Fitting a minibinder to a loop-rich site on a DUF6932 family protein

This site poses a problem of mixed chemistry. On the DUF6932 family protein from Dolichospermum circinale, it consists mostly of loop around a short helix, with acidic side chains, a proline and a phenylalanine lying near amides and backbone groups. A binder has to cover the nonpolar surface while satisfying its polar neighbours.

Target sequence: MIFTFNQNGNLLPGIHLTNWEEIEEYLAYNKRRKNLLSGLKQGCEILKQCGCHRIYIGGSFVTTKRLPNDFDVCWEDDEVDFKLLKELDPVLHPSSRRSAQKNKYGWEFSIANNTFEDPFTTCLEFFQQDRNGNIKGIVVVDL

Starting minibinder, 72 residues: SKFDELEKKLGIKVKRMLQFPLSRKKINLFSEYFFKQAEEELPDKKEQKEIKKKAKKYRKVLEANLAIQLAQ

Predicted complex (target, then binder):
Amino acid sequence: MIFTFNQNGNLLPGIHLTNWEEIEEYLAYNKRRKNLLSGLKQGCEILKQCGCHRIYIGGSFVTTKRLPNDFDVCWEDDEVDFKLLKELDPVLHPSSRRSAQKNKYGWEFSIANNTFEDPFTTCLEFFQQDRNGNIKGIVVVDL
Amino acid sequence: SKFDELEKKLGIKVKRMLQFPLSRKKINLFSEYFFKQAEEELPDKKEQKEIKKKAKKYRKVLEANLAIQLAQ
């Protein structure tokens, strides 16, 4: 994948398939971004062990902002073993507070099809929009 | 003001909803959410009524778009 950003610094609309190697090469170009990516991969490895096959990366990490300040990832839960997840890392279990996830991994982890901020918007829908409701791109990684 | 914030939130949420597939359930939840928000955040009954009126107008827009979606 080639990461194409518009004049506002956002990815073009859509869910763009990528991989860890492309993210490392094109998005992890400074120490801040490398540290964020390391934390993300650690959390995603546990999710993968629990049966998660796909995650979506949003927020300013997937923009042209050099020092990202919002760290949103959502994951597909339909084949996830939640008992195993709680055993391996209760911080990533949905019953945990997102502040604990941010403290441990640097990222807030949400279930993609769960609602976010209101009862009629999914996390996946929410992360594809800016603060004014304009559509923007996010990336997807198969685990 | 709380009224201005809620009015702006209404517009943004409708704009967002229109960019993804609609359902009757989503539209009902939208209406219930803003009726509750109006009652919880606005002490003035006149302002509550005004937000509910705006939410009803937006509901009609959402329903019209759902009908277009279902016809396709």
């Amino acid at each position: 994948m080639i990461f194409t950003f518009n004049q506002n610094g956002n990815l073009l609309p859509g869910i763009h398939l990528t991989n860890w190697e492309e993210i490392e090469e094109y998005l992890a170009y400074n120490k801040r971004r490398k540290n964020l990516l390391s934390g993300l991969k650690q959390g995603c490895e546990i999710l993968k062990q629990c049966g998660c096959h796909r995650i979506y990366i949003g927020g300013s990490f997937v923009t042209t902002k050099r020092l990202p300040n919002d760290f949103d990832v959502c994951w597909e839960d339909d084949e996830v073993d939640f008992k195993l997840l709680k055993e391996l890392d209760p911080v990533l279990h949905p019953s945990s507070r997102r502040s604990a996830q941010k403290n441990k991994y640097g990222w807030e982890f949400s279930i993609a099809n769960n609602t976010f901020e209101d009862p009629f918007t999914t996390c996946l829908e929410f992360f594809q929009q800016d603060r004014n409701g304009n559509i923007k791109g996010i990336v997807v990684v198969d685990l | 003001s709380k009224f201005d914030e809620l009015e702006k939130k209404l517009g943004i949420k409708v704009k967002r909803m229109l960019q993804f597939p609609l359902s009757r359930k989503k539209i009902n939840l939208f209406s219930e959410y803003f009726f509750k928000q109006a009652e919880e955040e606005l002490p003035d009954k006149k302002e509550q009524k005004e937000i509910k009126k705006k939410a009803k107008k937006y509901r009609k827009v959402l329903e019209a778009n759902l009908a277009i979606q279902l016809a396709q």

All structures and outcomes here are computed, and none has been tested experimentally.

Residues numbered above 100 belong to the target, and the rest to the binder. The binder's first helix runs from the target's E117 and D118 across to the stretch from Q129 to I135, a loop presents F20, and the second helix faces P119 and F120. Each mutant is made from the best design so far, the incumbent, and compared with it.

1. F20M in the binder is expected to lower affinity for the target. The loop phenylalanine lies against the target's E125, Q128 and Q129, and methionine keeps two of these but loses Q128. A flexible chain probably covers this surface less well than a flat ring.

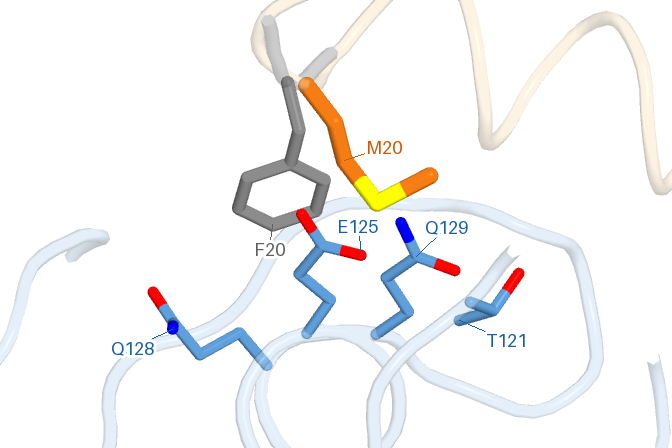
F20M beside target T121, E125, Q128 and Q129, with the old side chain gray, the new one orange and target residues blue. The close-ups each come from a single predicted structure, whose polar contacts are dashed; the text counts only contacts that most of the models share.

2. With I12E+R16Q+M17S, predicted binding goes down. In the first helix, R16 packs against F126, Q129 and G133 and hydrogen bonds to Q129 and the D130 backbone, whereas glutamine only rests on Q129. Serine at 17 scarcely reaches F120, and E12 loses isoleucine's glancing contacts. The blame cannot be apportioned.

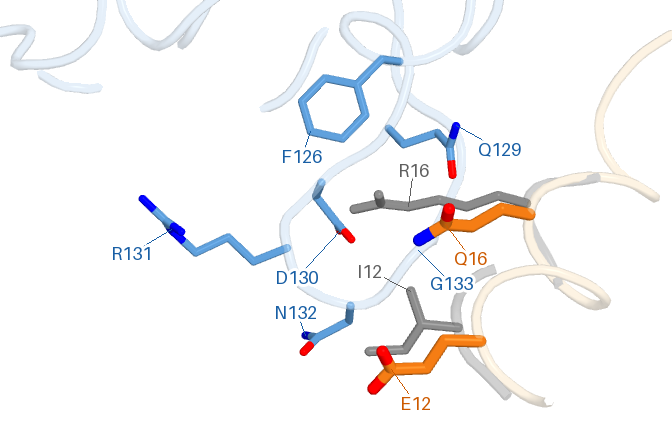
R16Q and I12E with target F126 and Q129 through G133.

3. The predicted effect of K13E on binding is strongly negative. The first-helix lysine forms salt bridges with E117 and D118 and lies against F120; with glutamate, no reliable complex emerges. Repulsion from the two target carboxylates probably adds to the loss of those bridges.

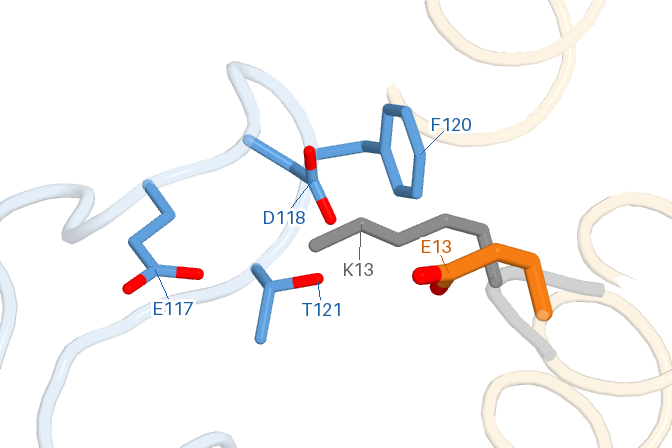
K13E with target E117, D118, F120 and T121.

4. When K15Y+R16W+Q19L is applied, the modelled interaction weakens. Y15 loses lysine's hydrogen bond to N134, and L19 still touches I135 but cannot make glutamine's bonds to the target backbone. W16 trades arginine's bonds for one to the G133 backbone. Together these less polar side chains seem to leave the loop poorly satisfied.

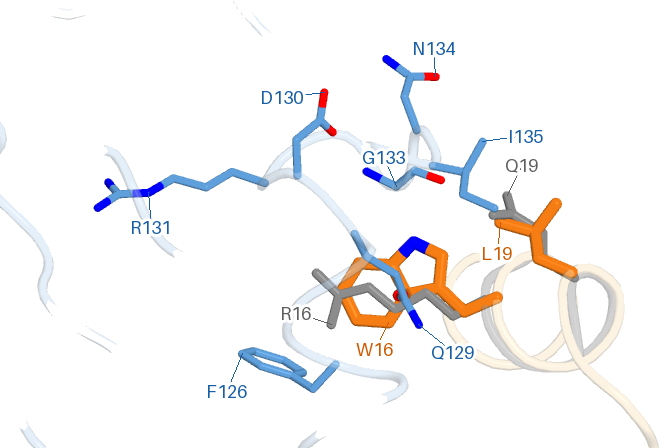
R16W and Q19L with target Q129, D130 and G133 through I135.

5. Against the incumbent, the F30L mutant roughly ties on predicted affinity. Leucine in the second helix meets F120 as phenylalanine does, though binder R16 and L29 each lose a contact. An aromatic ring appears unnecessary here, but with no gain, F30 stays.

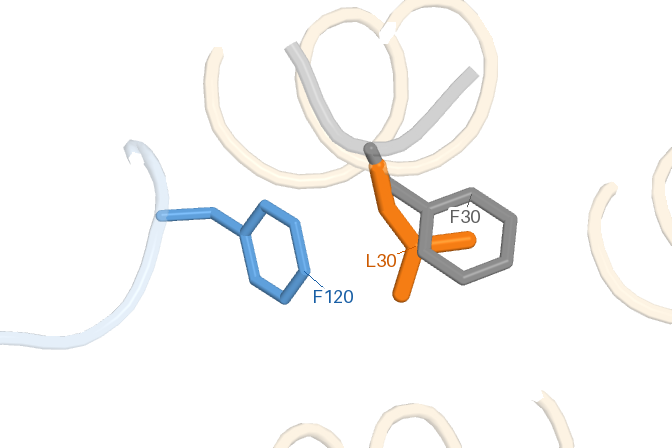
F30L with target F120.

6. I12G+R16F+F20Q is expected to lower affinity. G12, like isoleucine, only grazes the target. F16 lies against E125, Q129, G133 and I135 without arginine's hydrogen bonds, Q20 hardly engages, and binder K13 loses its bridge to E117. The ring gained at 16 apparently does not offset these losses.

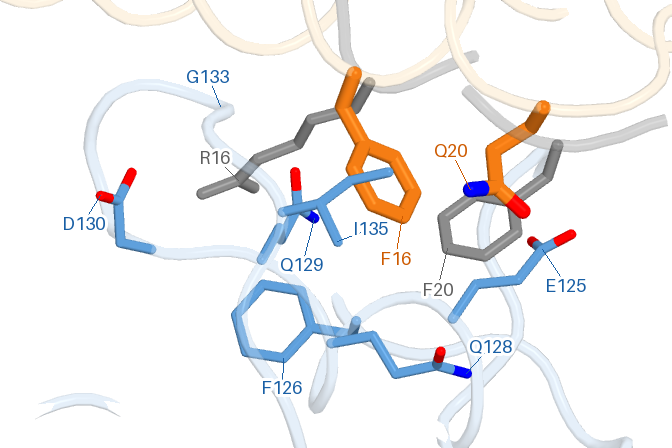
R16F and F20Q with target E125, Q128, Q129, G133 and I135.

7. With R16E, predicted binding falls sharply, and the binder finds no dependable placement. Glutamate cannot donate arginine's hydrogen bonds, and its negative charge is probably unwelcome near backbone carbonyls on an already acidic site.

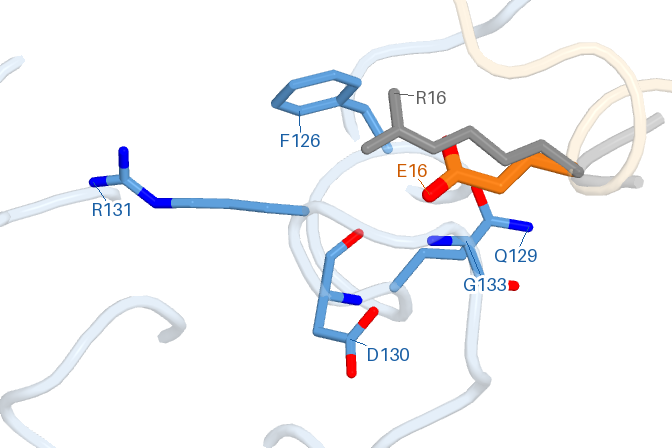
R16E, overlaid on the earlier design's pose, with target F126, Q129, D130, R131 and G133.

8. The computed effect of K13R+R16Y+L29E is strongly negative, with no credible complex to inspect. Position 13 keeps its charge, but 16 loses its own, and a carboxylate replaces the second-helix leucine that touches P119 and F120. This does not show whether arginine alone would serve at 13.

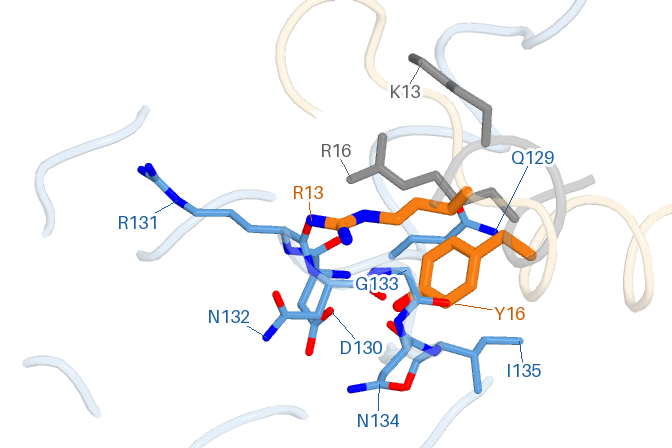
R16Y and K13R, overlaid on the earlier design's pose, with target Q129 through I135.

9. When I12L+K13N+L29Q is applied, the interaction should weaken greatly. The modelled placement becomes uncertain. Asparagine is too short and uncharged to reproduce lysine's salt bridges, making it a plausible culprit, though the other two replacements may contribute.

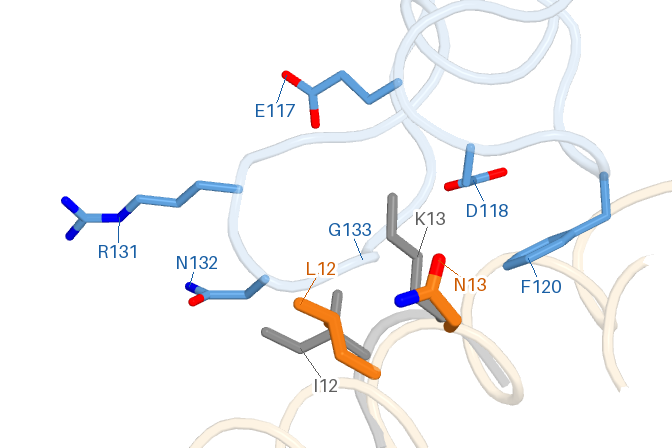
K13N and I12L with target E117, D118, F120 and R131 through G133.

10. Against the incumbent, the K13Y mutant loses heavily on predicted affinity. Again there is no trustworthy complex. Since even an uncharged replacement does this on its own, the loss with K13E probably reflects more than repulsion: the acidic pair seems to need a positive partner.

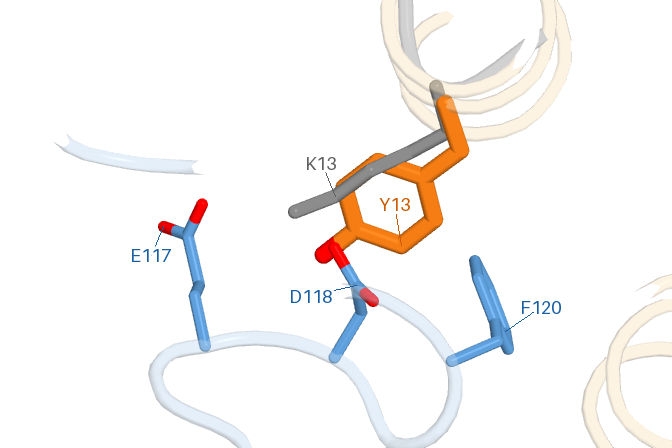
K13Y with target E117, D118 and F120.

11. F20L is expected to lower affinity severely. The contacts with E125, Q128 and Q129 give way to an uncertain binding mode. Leucine is hydrophobic too, so shape probably matters, and its short branched chain may span this surface less well than methionine.

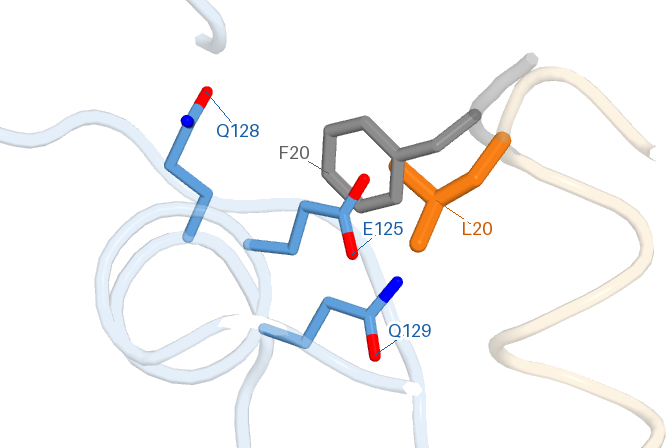
F20L with target E125, Q128 and Q129.

12. With Q19N, predicted binding goes up. Glutamine in the first helix touches I135 and hydrogen bonds to the backbones of G133 and I135. Asparagine, one methylene shorter, keeps the G133 bond and acquires one to Q129, while binder R16 loses its F126 contact and its backbone bond to Q129. The shorter amide seems better placed to link these two parts of the target loop, and this mutant becomes the incumbent.

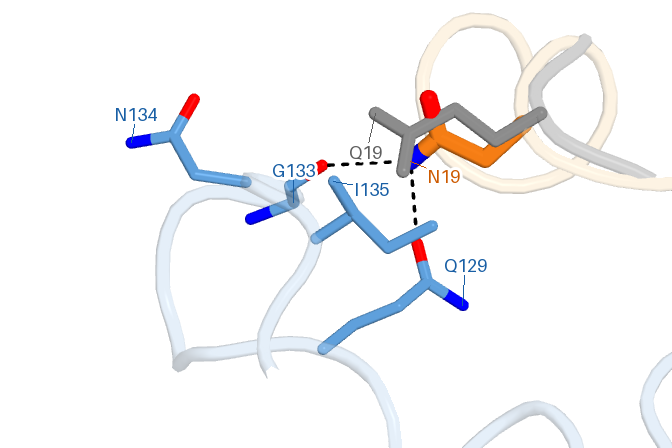
Q19N with target Q129, G133, N134 and I135.

13. The predicted effect of M17F+F20M+Y33Q is strongly negative, and no convincing complex forms. M17 touches F120, while Y33 in the second helix covers D118, P119 and F120. Both sides of that patch change along with the ring at 20, so no single cause can be assigned.

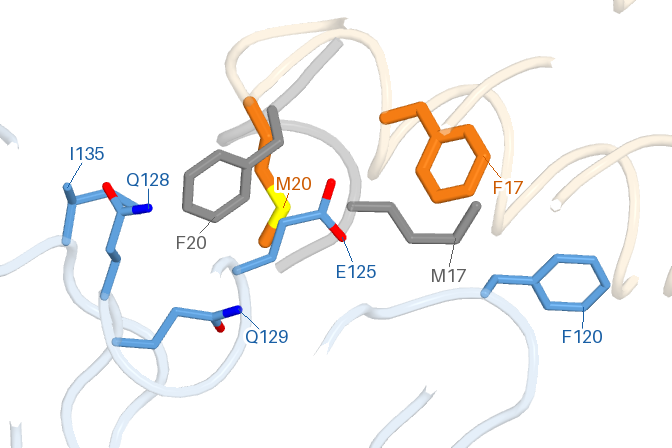
F20M and M17F with target F120, E125, Q128, Q129 and I135.

14. When F20V is applied, the interaction should weaken greatly. In the incumbent, F20 reaches E125, Q128, Q129 and I135, but valine reaches only E125. Binder R16 regains contacts with F126 and Q129, which apparently cannot compensate for the uncovered surface.

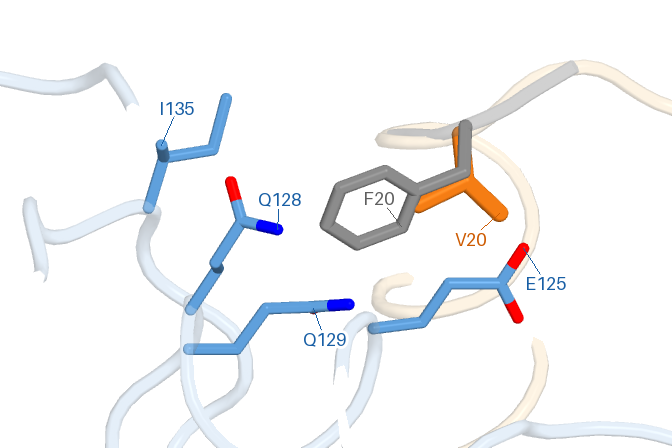
F20V with target E125, Q128, Q129 and I135.

15. Against the incumbent, the R16E mutant, now made alongside N19, loses heavily on predicted affinity. Here arginine bonds to the D130 and R131 backbones, and glutamate again leaves the complex ill defined. A carboxylate seems unsuitable with either amide at 19.

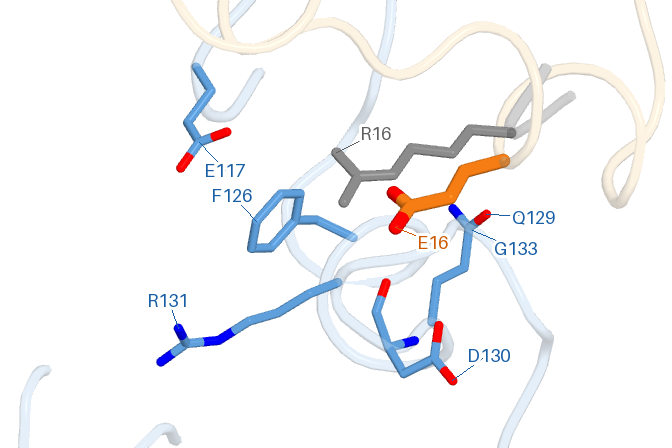
R16E, overlaid on the earlier design's pose, with target E117, F126, Q129 through R131 and G133.

16. F20L, repeated with N19 present, is expected to lower affinity severely. This time the contacts can be read: like valine, leucine keeps only E125. That supports the inference that position 20 needs breadth and reach as well as hydrophobicity.

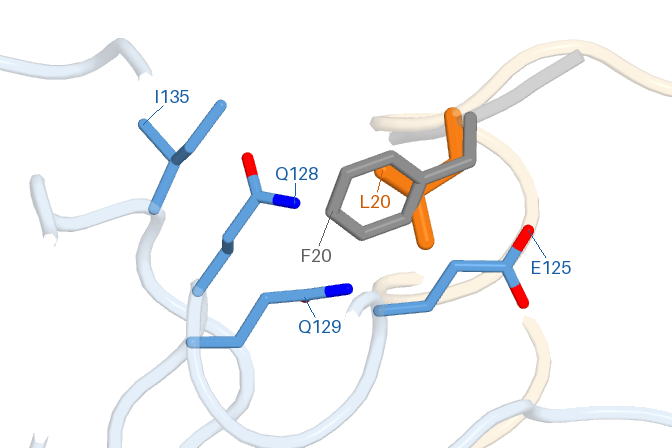
F20L with target E125, Q128, Q129 and I135.

17. With R16S, predicted binding goes up. Serine gives up arginine's packing and its bonds to the D130 and R131 backbones for a hydrogen bond to Q129. Binder I12 settles against N132, while K13 packs less against D118. Positive charge is thus dispensable at 16, at least beside N19. A small hydroxyl may let the helix seat more comfortably, though the contacts alone do not explain the gain. S16 is carried forward.

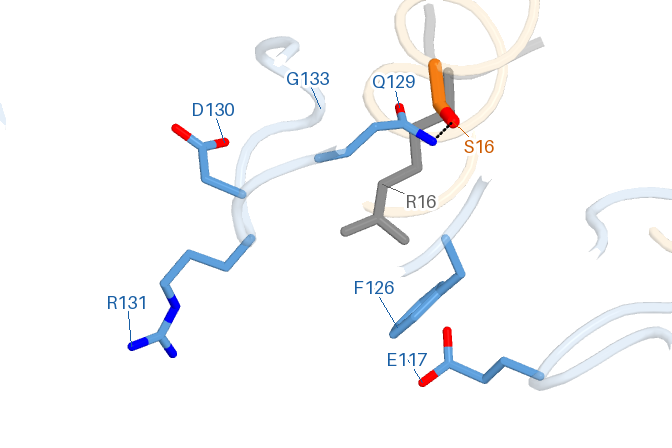
R16S with target E117, F126, Q129 through R131 and G133.

18. The computed effect of N19Y+F20Q+Y33N is strongly negative, and the binder has no reliable placement. The mutant removes the amide linking Q129 and G133, the ring over E125 through Q129, and the ring over D118 through F120. Any of these losses could matter.

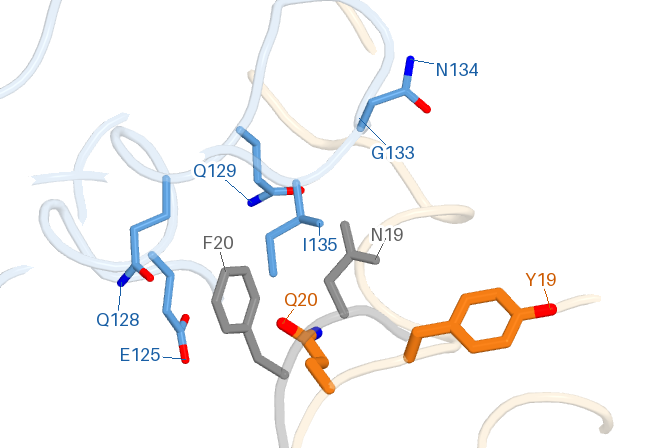
N19Y and F20Q, overlaid on the earlier design's pose, with target E125, Q128, Q129 and G133 through I135.

19. When G11K+M17L+L29R is applied, the interaction should strengthen. Position 11 makes no lasting target contact before or after, and L17 takes over methionine's contact with F120. R29 keeps leucine's contact with P119 and adds a hydrogen bond to its backbone. That bond is an attractive explanation, but lysine may also stabilize the helix relative to glycine, and none of the three is tested alone. All are kept.

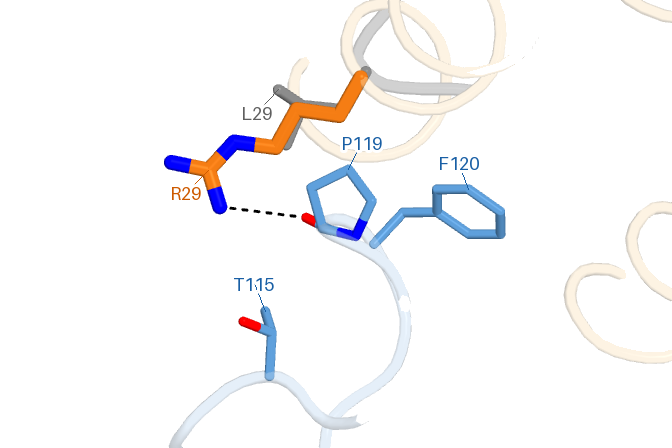
L29R with target T115, P119 and F120.

The best design overall carries G11K+R16S+M17L+Q19N+L29R. It is predicted to bind far better than the starting design, with a confidently modelled interface.

Final sequence: SKFDELEKKLKIKVKSLLNFPLSRKKINRFSEYFFKQAEEELPDKKEQKEIKKKAKKYRKVLEANLAIQLAQ

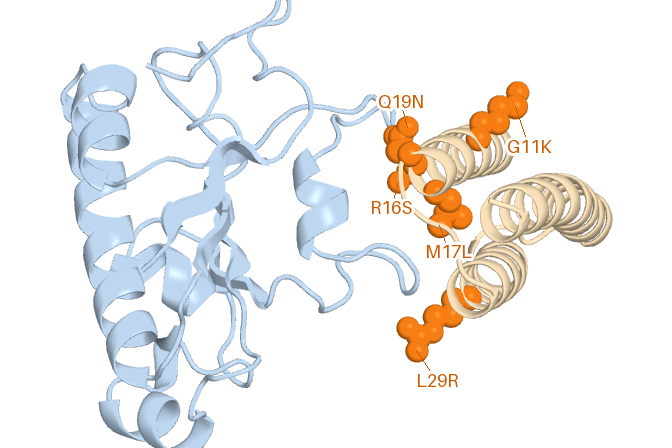
The whole final complex, with the target pale blue, the binder pale orange and side chains that differ from the start as orange spheres.

The predictions favor two anchors on the binder: a lysine at 13, which in the final model pairs with target D118 and lies against F120, and a phenylalanine at 20 spread across E125, Q128 and Q129. Around the target's F120 they favor nonpolar cover from L17, F30 and Y33, with leucine about as good at 30. K26 also rests on F120 and pairs with E125, though it is never varied. Along the target's polar loop they favor short hydrogen-bonding side chains, serine at 16 and asparagine at 19, both engaging Q129, with K15 bonded to N134. Arginine at 29, reaching the P119 backbone, is supported only as part of a combination.

The predictions argue against glutamate at 13 or 16, tyrosine at 13, and aliphatic substitutes at 20, especially branched ones. Large aromatics at 16 also fare poorly, although they appear only alongside other replacements.